Substitutions in a minibinder against ribosomal protein uL30

The target is large ribosomal subunit protein uL30 from a Candidatus Bathyarchaeota archaeon.

Target sequence: MTDRKCLAVVRVRGVGDAHPQVEKTLELLHLTRNCHITLIDDRPSFIGMLKKITHFVTWGEITKDHVYLLFNKRGKLMGNKKVDDEYAQRIGFKNLEKLAEATHQLEVEFSDLPDMKPVFRAHPPKKGYKGKLKRSYTVGGVTGYRGEAINKLIEKMA

Starting binder sequence: GKFEIAAFQLRVKERIAEKKFRKKARAILAAGESGRLSPAQVRARLAELERKERAVERELAREEEQLRRAARANGQGEFFERLIRRMYQ

A model of the two together, with the target as the first chain:
Amino acid sequence: MTDRKCLAVVRVRGVGDAHPQVEKTLELLHLTRNCHITLIDDRPSFIGMLKKITHFVTWGEITKDHVYLLFNKRGKLMGNKKVDDEYAQRIGFKNLEKLAEATHQLEVEFSDLPDMKPVFRAHPPKKGYKGKLKRSYTVGGVTGYRGEAINKLIEKMA
Amino acid sequence: GKFEIAAFQLRVKERIAEKKFRKKARAILAAGESGRLSPAQVRARLAELERKERAVERELAREEEQLRRAARANGQGEFFERLIRRMYQ
């Protein structure tokens, strides 16, 4: 019985000739192209997956407001329809803000959402990434864990 | 479809309930550590909480069974089982 944190994961590099296990892990997380974003949590199995793909993604603890931002700006239902208050109401929430809150609290798992594409397709960050793509965030690059700094990156990509 | 939305909503109800019971258990344990509750009072409060948790679990299980029966009656029994299996992986 543990309190899990909601994580956003952003793919920042192509895989080229990466190990097949890396490509499989990215596929399982639906991160099949650069600038794709998904929401998971910090359960051990997801952390293990992130370690396998650490050179191709960056991740951190997303806030409720940024979950809403992603739903509102980049959320897509099947048929490329927008995610909005009507969708949230159809699946049992007062509005999109309440759905985002529930997702941030992990009462809703992003991959379980009916009719929802399990990925956000964002654009490259405005003014680019701050640092080298092949180096980790902790040494001034881009990849790997960045904690709450993920939220500023999401703002630039949404 | 309607069975996917219903199964999703049921899973959400379950997660919300699990969080509420976990929070209440932590509060009871904290009260015991602070001395506000005796060890006997902690045990009694946790036992009451467990009874309430089991009652909620039984209600959710009943709801799931009702959905399963409705899905089977609508020719969607195997879809429902795959959906449940995925959500409880």

All structures and binding effects described here are inferred by computation, and none has been measured.

Candidate 1. Gln9Met/Ile16Lys/Leu83Val is applied to the starting binder, the initial baseline. In helix 1, Gln9 rests against target Ile91 and hydrogen-bonds to its backbone, while Ile16 lies against target Glu107. Leu83, in helix 3, has no stable contact. Predicted affinity falls sharply, and no reliable binding mode emerges. Methionine cannot reproduce the glutamine's hydrogen bond, a possible cause that is not separable from the other changes.

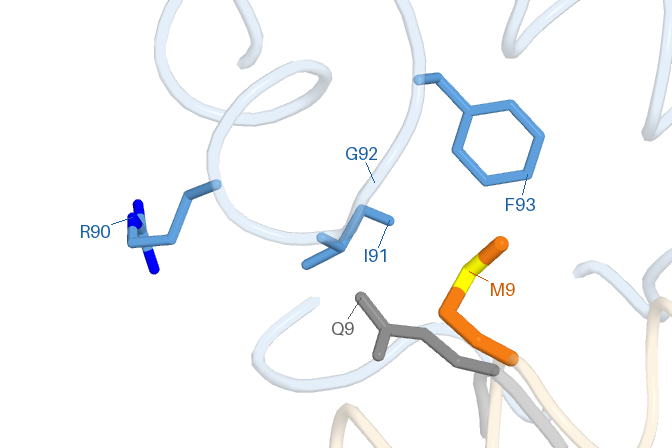
Gln9Met beside target Ile91 and its neighbors, with the old side chain gray, the new one orange and target residues blue. Throughout, dashed lines are the polar contacts of just the one model drawn; the text follows the consensus of the predictions, so the two can differ.

Candidate 2. Gln9Glu/Arg22Phe/Arg86Ser alters the binder's partners for target Ile91, Met1 and Asp112, respectively, the last being a salt bridge from helix 3. The calculation strongly disfavors the combination and leaves its placement uncertain. Glutamate lacks glutamine's hydrogen-bond donor, and removing two arginines probably weakens attraction to this acidic surface.

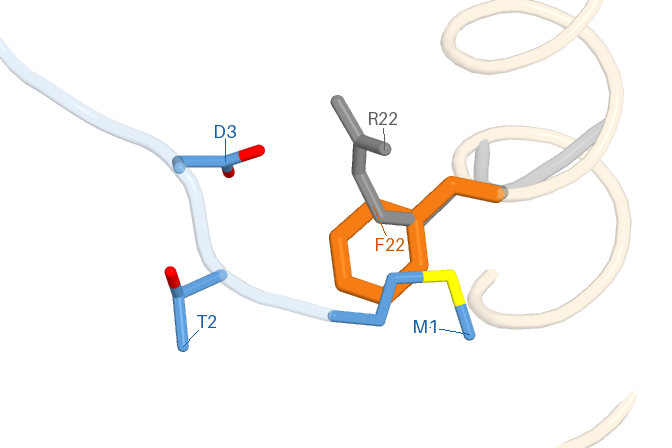
Arg22Phe with target Met1, Thr2 and Asp3.

Candidate 3. Phe8Ile/Arg22Met/Met87Leu replaces a helix 1 ring that nestles among target Ile91, Phe93, Val108, Asp112, Leu113 and Pro114. Arg22 touches target Met1, and Met87, in helix 3, grazes target Asp112. Predicted binding is greatly reduced, with no dependable complex. A smaller, branched isoleucine may underfill the largely hydrophobic site.

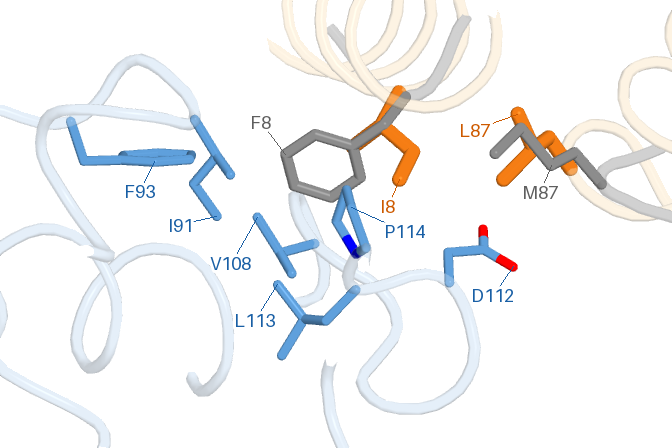
Phe8Ile and Met87Leu with target Ile91, Phe93, Asp112 and Pro114.

Candidate 4. In Arg26Trp/Arg62Ala/Arg69Gln, the helix 1 residue Arg26 forms a salt bridge with target Asp3, while the other two, in helix 2, have no lasting contact. The modelled interface improves, and this candidate becomes the baseline. Trp26 lies against target Met1, Thr2 and Asp3, whereas Ala62 and Gln69 stay clear. Broad ring packing on the target's N-terminus plausibly outweighs an exposed ion pair, although the helix 2 changes may contribute.

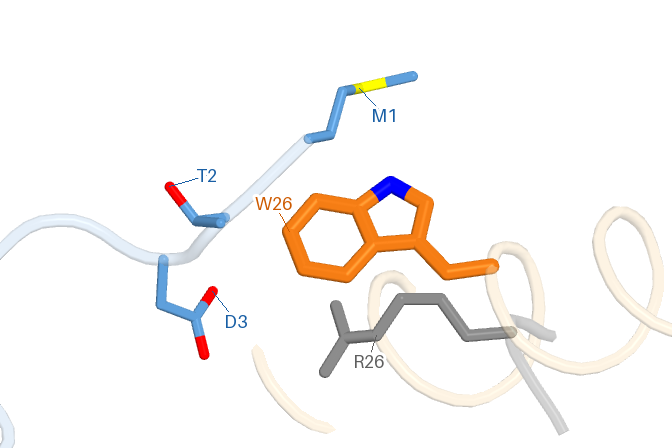
Arg26Trp with target Met1, Thr2 and Asp3.

Candidate 5. Gln9Asn/Val12Phe/Lys19Asn changes three helix 1 positions. Gln9 bonds to target Ile91, and Val12 brushes target Phe93, Glu107 and Val108. Lys19 hydrogen-bonds to the side chain and backbone of target Gln105 and pairs with target Glu107. The set is predicted to be severely damaging, and its orientation is unresolved. The asparagines may be too short to reach these partners, and phenylalanine may crowd the interface.

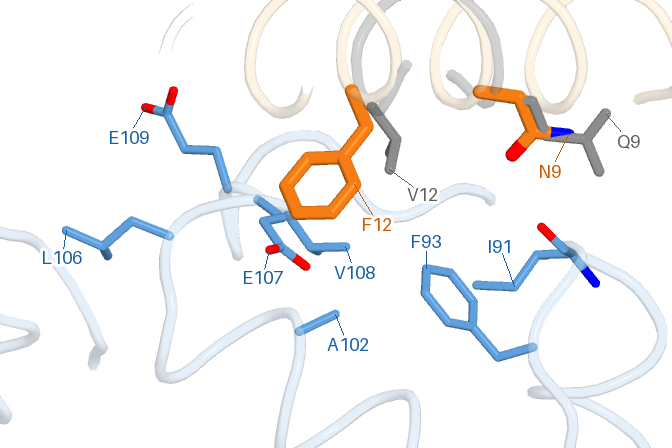
Val12Phe and Gln9Asn with target Ile91, Phe93, Glu107 and Val108.

Candidate 6. Ile5Gly/Ile16Thr/Trp26Tyr affects the binder's packing against target Ile91 and Pro114 (Ile5), Glu107 (Ile16) and the N-terminus (Trp26). The modelled interface deteriorates markedly, leaving no trustworthy arrangement. Each replacement offers less nonpolar surface, and glycine may also destabilize helix 1.

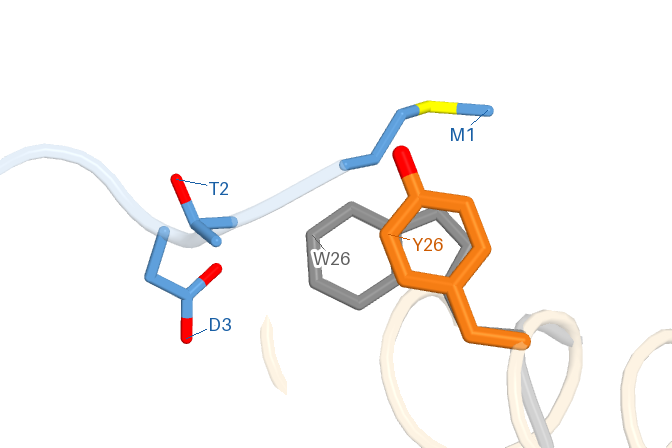
Trp26Tyr with target Met1, Thr2 and Asp3.

Candidate 7. Phe8Leu/Gln9Met/Lys19Tyr exchanges the binder's ring in the hydrophobic site, its hydrogen bond to target Ile91 and its link to target Gln105 and Glu107. Predicted affinity drops steeply, and the binder finds no well-defined position. The replacements retain or add hydrophobicity, which suggests that this cannot substitute for shape and specific polar bonds.

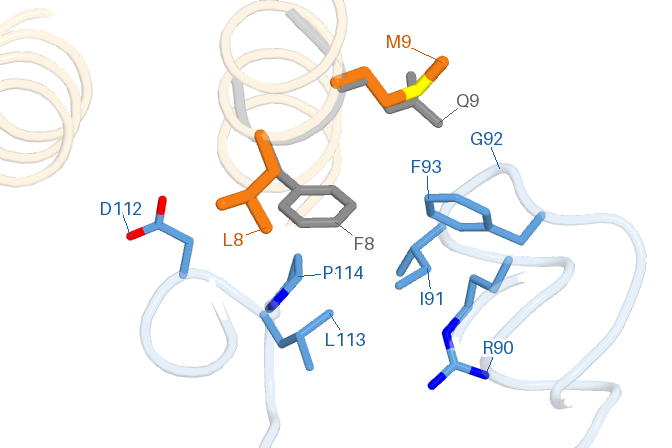
Phe8Leu and Gln9Met with target Ile91, Phe93, Leu113 and Pro114.

Candidate 8. Ile5Tyr/Ile16Leu/Lys19Arg involves the isoleucines that meet target Ile91, Pro114 and Glu107, and the lysine that engages target Gln105 and Glu107. This candidate is heavily disfavored by the calculation, which cannot place it with confidence. Tyrosine may be too bulky at position 5, although the two conservative changes could also disturb the fit.

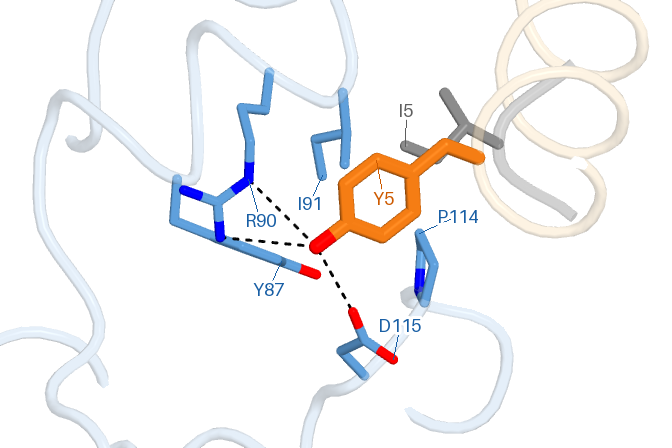
Ile5Tyr with target Tyr87, Ile91 and Pro114.

Candidate 9. Gly1Asp/Lys23His/Asn74His includes one interface residue, Lys23 of helix 1, which forms a salt bridge with target Asp3 in the baseline. The binder's terminal Gly1 and helix 2 Asn74 make no persistent contact. Predicted binding is improved, and all three substitutions are carried forward. His23 both hydrogen-bonds to target Asp3 and rests against it, while Asp1 and His74 remain unengaged. A compact polar ring one turn from the binder's Trp26 may fit better than flexible lysine, though its effect is not isolated.

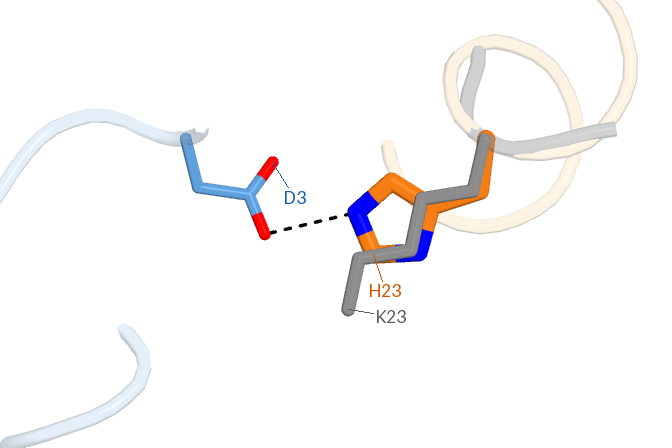
Lys23His with target Asp3.

Candidate 10. Ile5Val/Arg15Gln/Ile16Asn changes Arg15, a helix 1 residue that lies against target Glu107 and forms salt bridges with target Glu109 and Asp112. Ile5 touches target Ile91 and Pro114, and Ile16 touches target Glu107. A large fall in predicted affinity follows, without a credible bound structure. Loss of positive charge at this acidic cluster is a likely factor, alongside reduced packing.

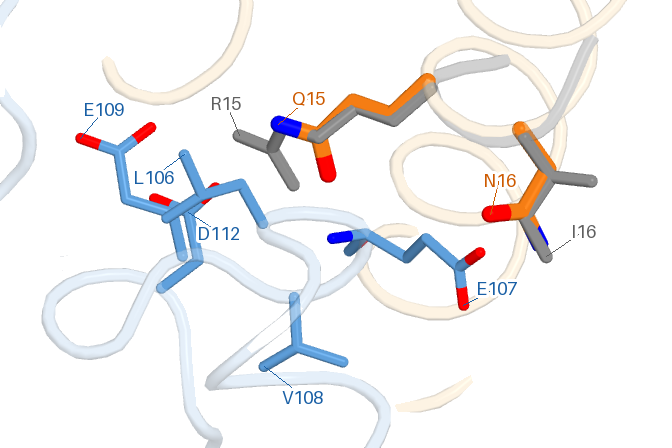
Arg15Gln and Ile16Asn with target Glu107, Glu109 and Asp112.

Candidate 11. Phe8Asn/Arg15Asn/Met87Tyr replaces three binder residues that converge on target Asp112, with Phe8 also filling the hydrophobic site and Arg15 also pairing with target Glu109. The modelled interface deteriorates badly, and no binding geometry is secure. Small, neutral asparagine probably supplies neither the nonpolar bulk at position 8 nor the charge and reach at position 15.

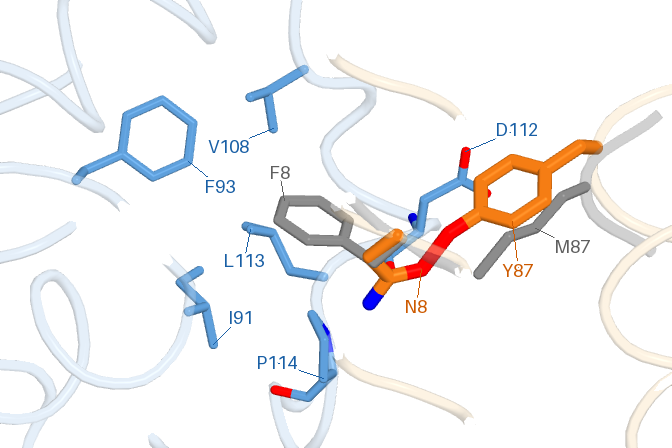
Phe8Asn and Met87Tyr with target Ile91, Phe93, Asp112 and Pro114.

Candidate 12. Arg15Met/Arg22His/Leu29Tyr alters the binder's contact with the acidic cluster, the salt bridge that Arg22 now makes with target Asp3, and the packing of helix 1 Leu29 on target Met1. These changes are predicted to be highly damaging, and the complex is poorly defined. Methionine is long but uncharged and histidine is mostly neutral, so lost ion pairs are a reasonable explanation.

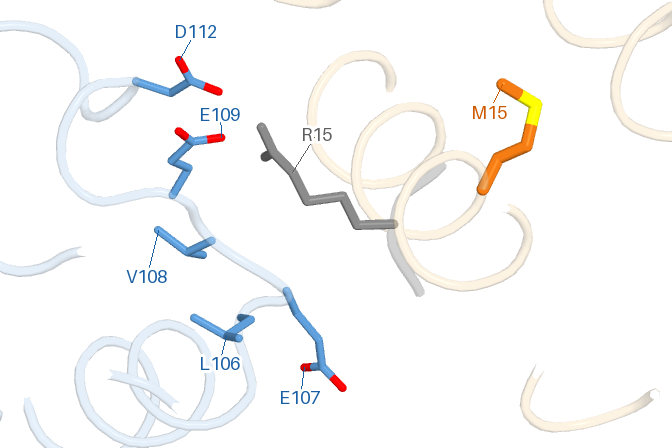
Arg15Met with target Glu107, Glu109 and Asp112.

Candidate 13. Glu4Tyr/Arg15Tyr/Trp26Arg changes Glu4, which meets target Pro114 near the start of helix 1, together with the arginine at the acidic cluster and the ring on the target's N-terminus. Predicted binding is much reduced, with no convincing placement. Arg26 was compatible with the starting complex, so suspicion falls more on the tyrosines, particularly the one that removes the charge at position 15.

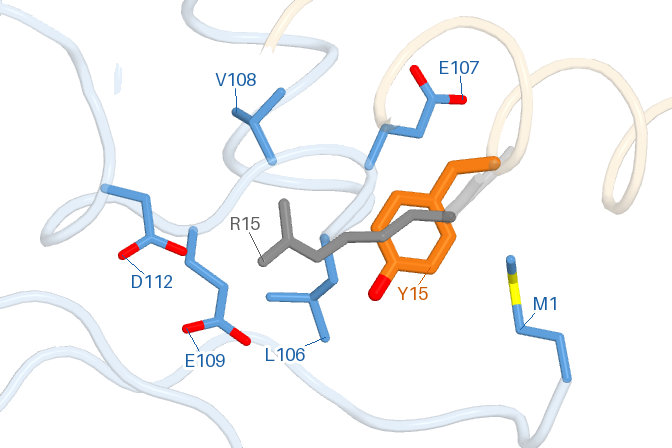
Arg15Tyr with target Glu107, Glu109 and Asp112.

Candidate 14. Phe8Val/Arg11Leu/Met87Val acts on the binder's ring in the hydrophobic site and on two neighbors of target Asp112: Arg11 in helix 1, which skims it, and Met87, which lies against it. The calculation disfavors this set by a wide margin and settles on no clear binding mode. Valine probably leaves much of the Phe8 site empty.

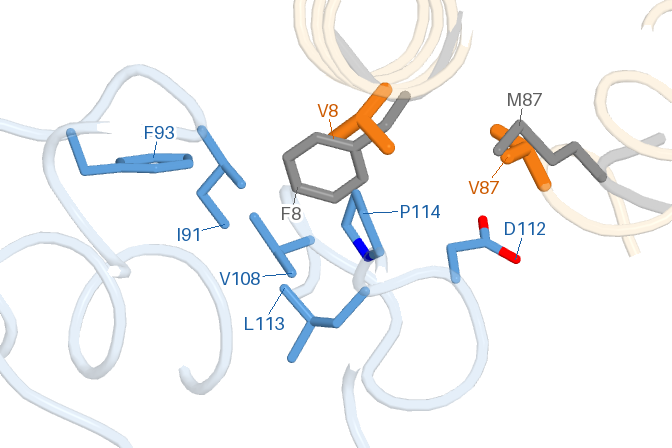
Phe8Val and Met87Val with target Ile91, Phe93, Asp112 and Pro114.

Candidate 15. Glu4Phe/Arg11Glu/Lys19Tyr/Arg22Met runs along helix 1, where the original residues contact target Pro114, Asp112 (lightly), Gln105 and Glu107, and Asp3, in that order. Predicted affinity falls substantially, and the bound orientation is indeterminate. Removing three positive charges and placing glutamate near target Asp112 probably undermines charge complementarity.

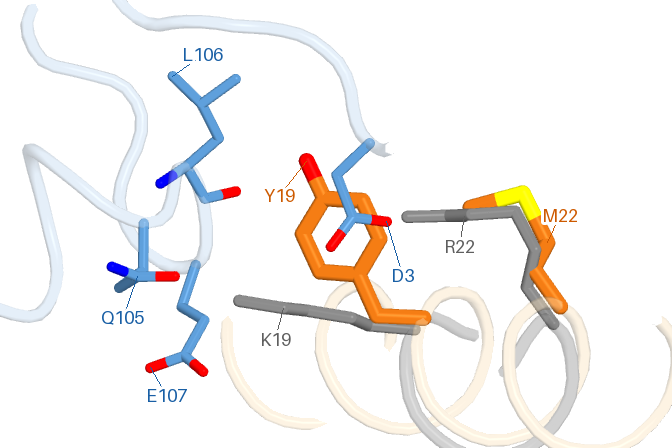
Lys19Tyr and Arg22Met with target Asp3, Gln105 and Glu107.

Candidate 16. His23Lys/Trp26Arg/Ala62Arg restores three starting residues. His23 bonds to target Asp3, Trp26 covers target Met1 to Asp3, and Ala62 lies off the interface. Predicted binding is reduced, and the baseline stands. Arg26 regains its salt bridge with target Asp3, but Lys23 holds no contact. Elsewhere, binder Arg15 gains packing on target Glu109, Arg22 touches target Met1, and Arg86 pairs with target Asp112. These gains apparently fail to compensate, consistent with the target's N-terminus preferring rings to additional positive charge.

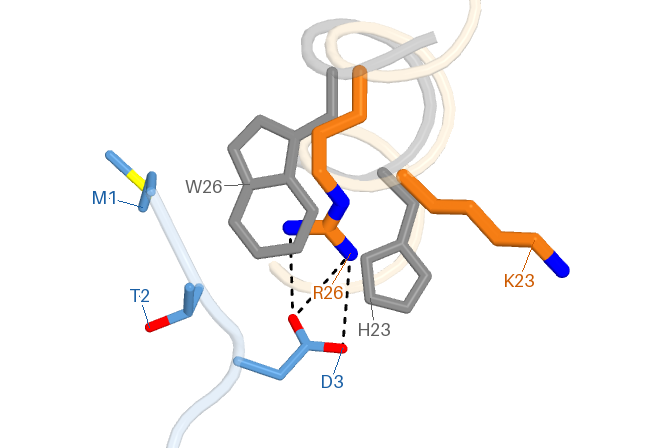
Trp26Arg and His23Lys with target Met1, Thr2 and Asp3.

Candidate 17. Lys2Gln/Leu29Ile/Leu60Phe/Met87Leu replaces Leu29, which touches target Met1, and Met87, which touches target Asp112. Lys2 in helix 1 and Leu60 in helix 2 have no stable partners. The combination is predicted to be advantageous and becomes the baseline. Leu87 keeps the contact with target Asp112, Ile29 no longer engages the target, and Gln2 and Phe60 remain free of it. Binder Arg15 gains packing on target Glu109, but it also does so in candidate 16, so the contacts do not explain the improvement. Leu87 does appear tolerated, which points to the other substitutions in candidate 3.

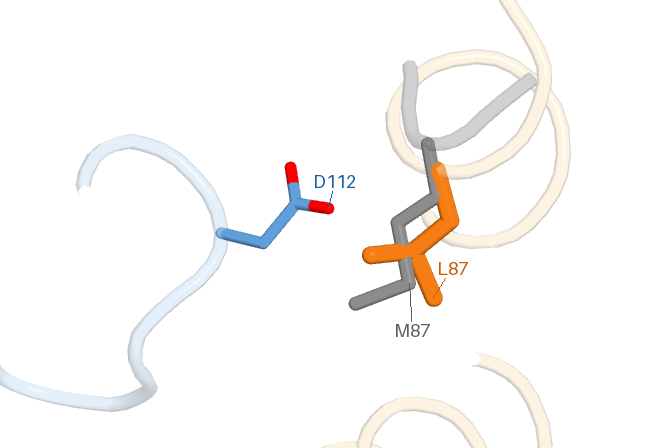
Met87Leu with target Asp112.

Candidate 17 is the best design overall and carries the substitutions of candidates 4, 9 and 17. Its interface is modelled with confidence, and its predicted binding is far better than that of the starting binder.

Final binder sequence: DQFEIAAFQLRVKERIAEKKFRHKAWAIIAAGESGRLSPAQVRARLAELERKERAVEREFAAEEEQLRQAARAHGQGEFFERLIRRLYQ

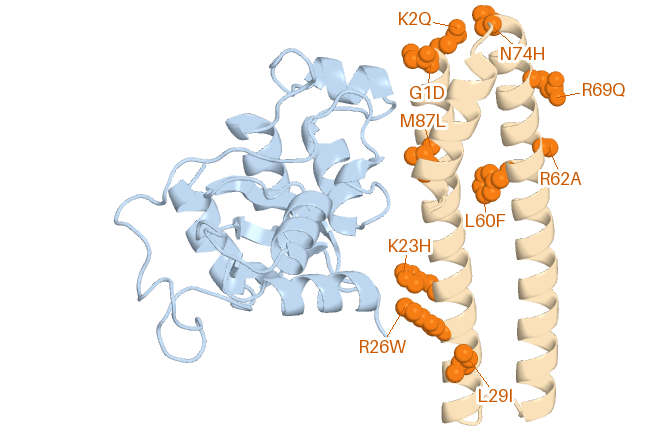
The final complex, with the target pale blue, the binder pale orange and side chains that differ from the start as orange spheres.

The predictions favor a binder whose helix 1 carries nearly the whole interface, although substitutions made in groups leave individual preferences as inferences. At the target's hydrophobic site around Ile91, Phe93, Val108 and Pro114, they favor a large aromatic ring at binder position 8, flanked by compact aliphatic Ile5 and Val12, with Glu4 at the edge. Position 9 appears to need glutamine's reach and donor group for the backbone of target Ile91.

The target's acidic stretch of Glu107, Glu109 and Asp112 favors long, positively charged side chains: Arg15, and Lys19, which also bonds to target Gln105. Binder Ile16 and Leu87 add packing there. At the target's N-terminus, the preferred arrangement is a salt bridge from Arg22, a hydrogen bond from His23 and a broad ring at Trp26.

The predictions argue against shrinking Phe8, replacing Gln9, neutralizing Arg15, Lys19 or Arg22, and adding bulk at positions 4, 5 or 12. Every candidate that alters helix 1 between positions 4 and 22 loses its reliable modelled complex, whereas the predicted gains come from combinations that leave this stretch intact.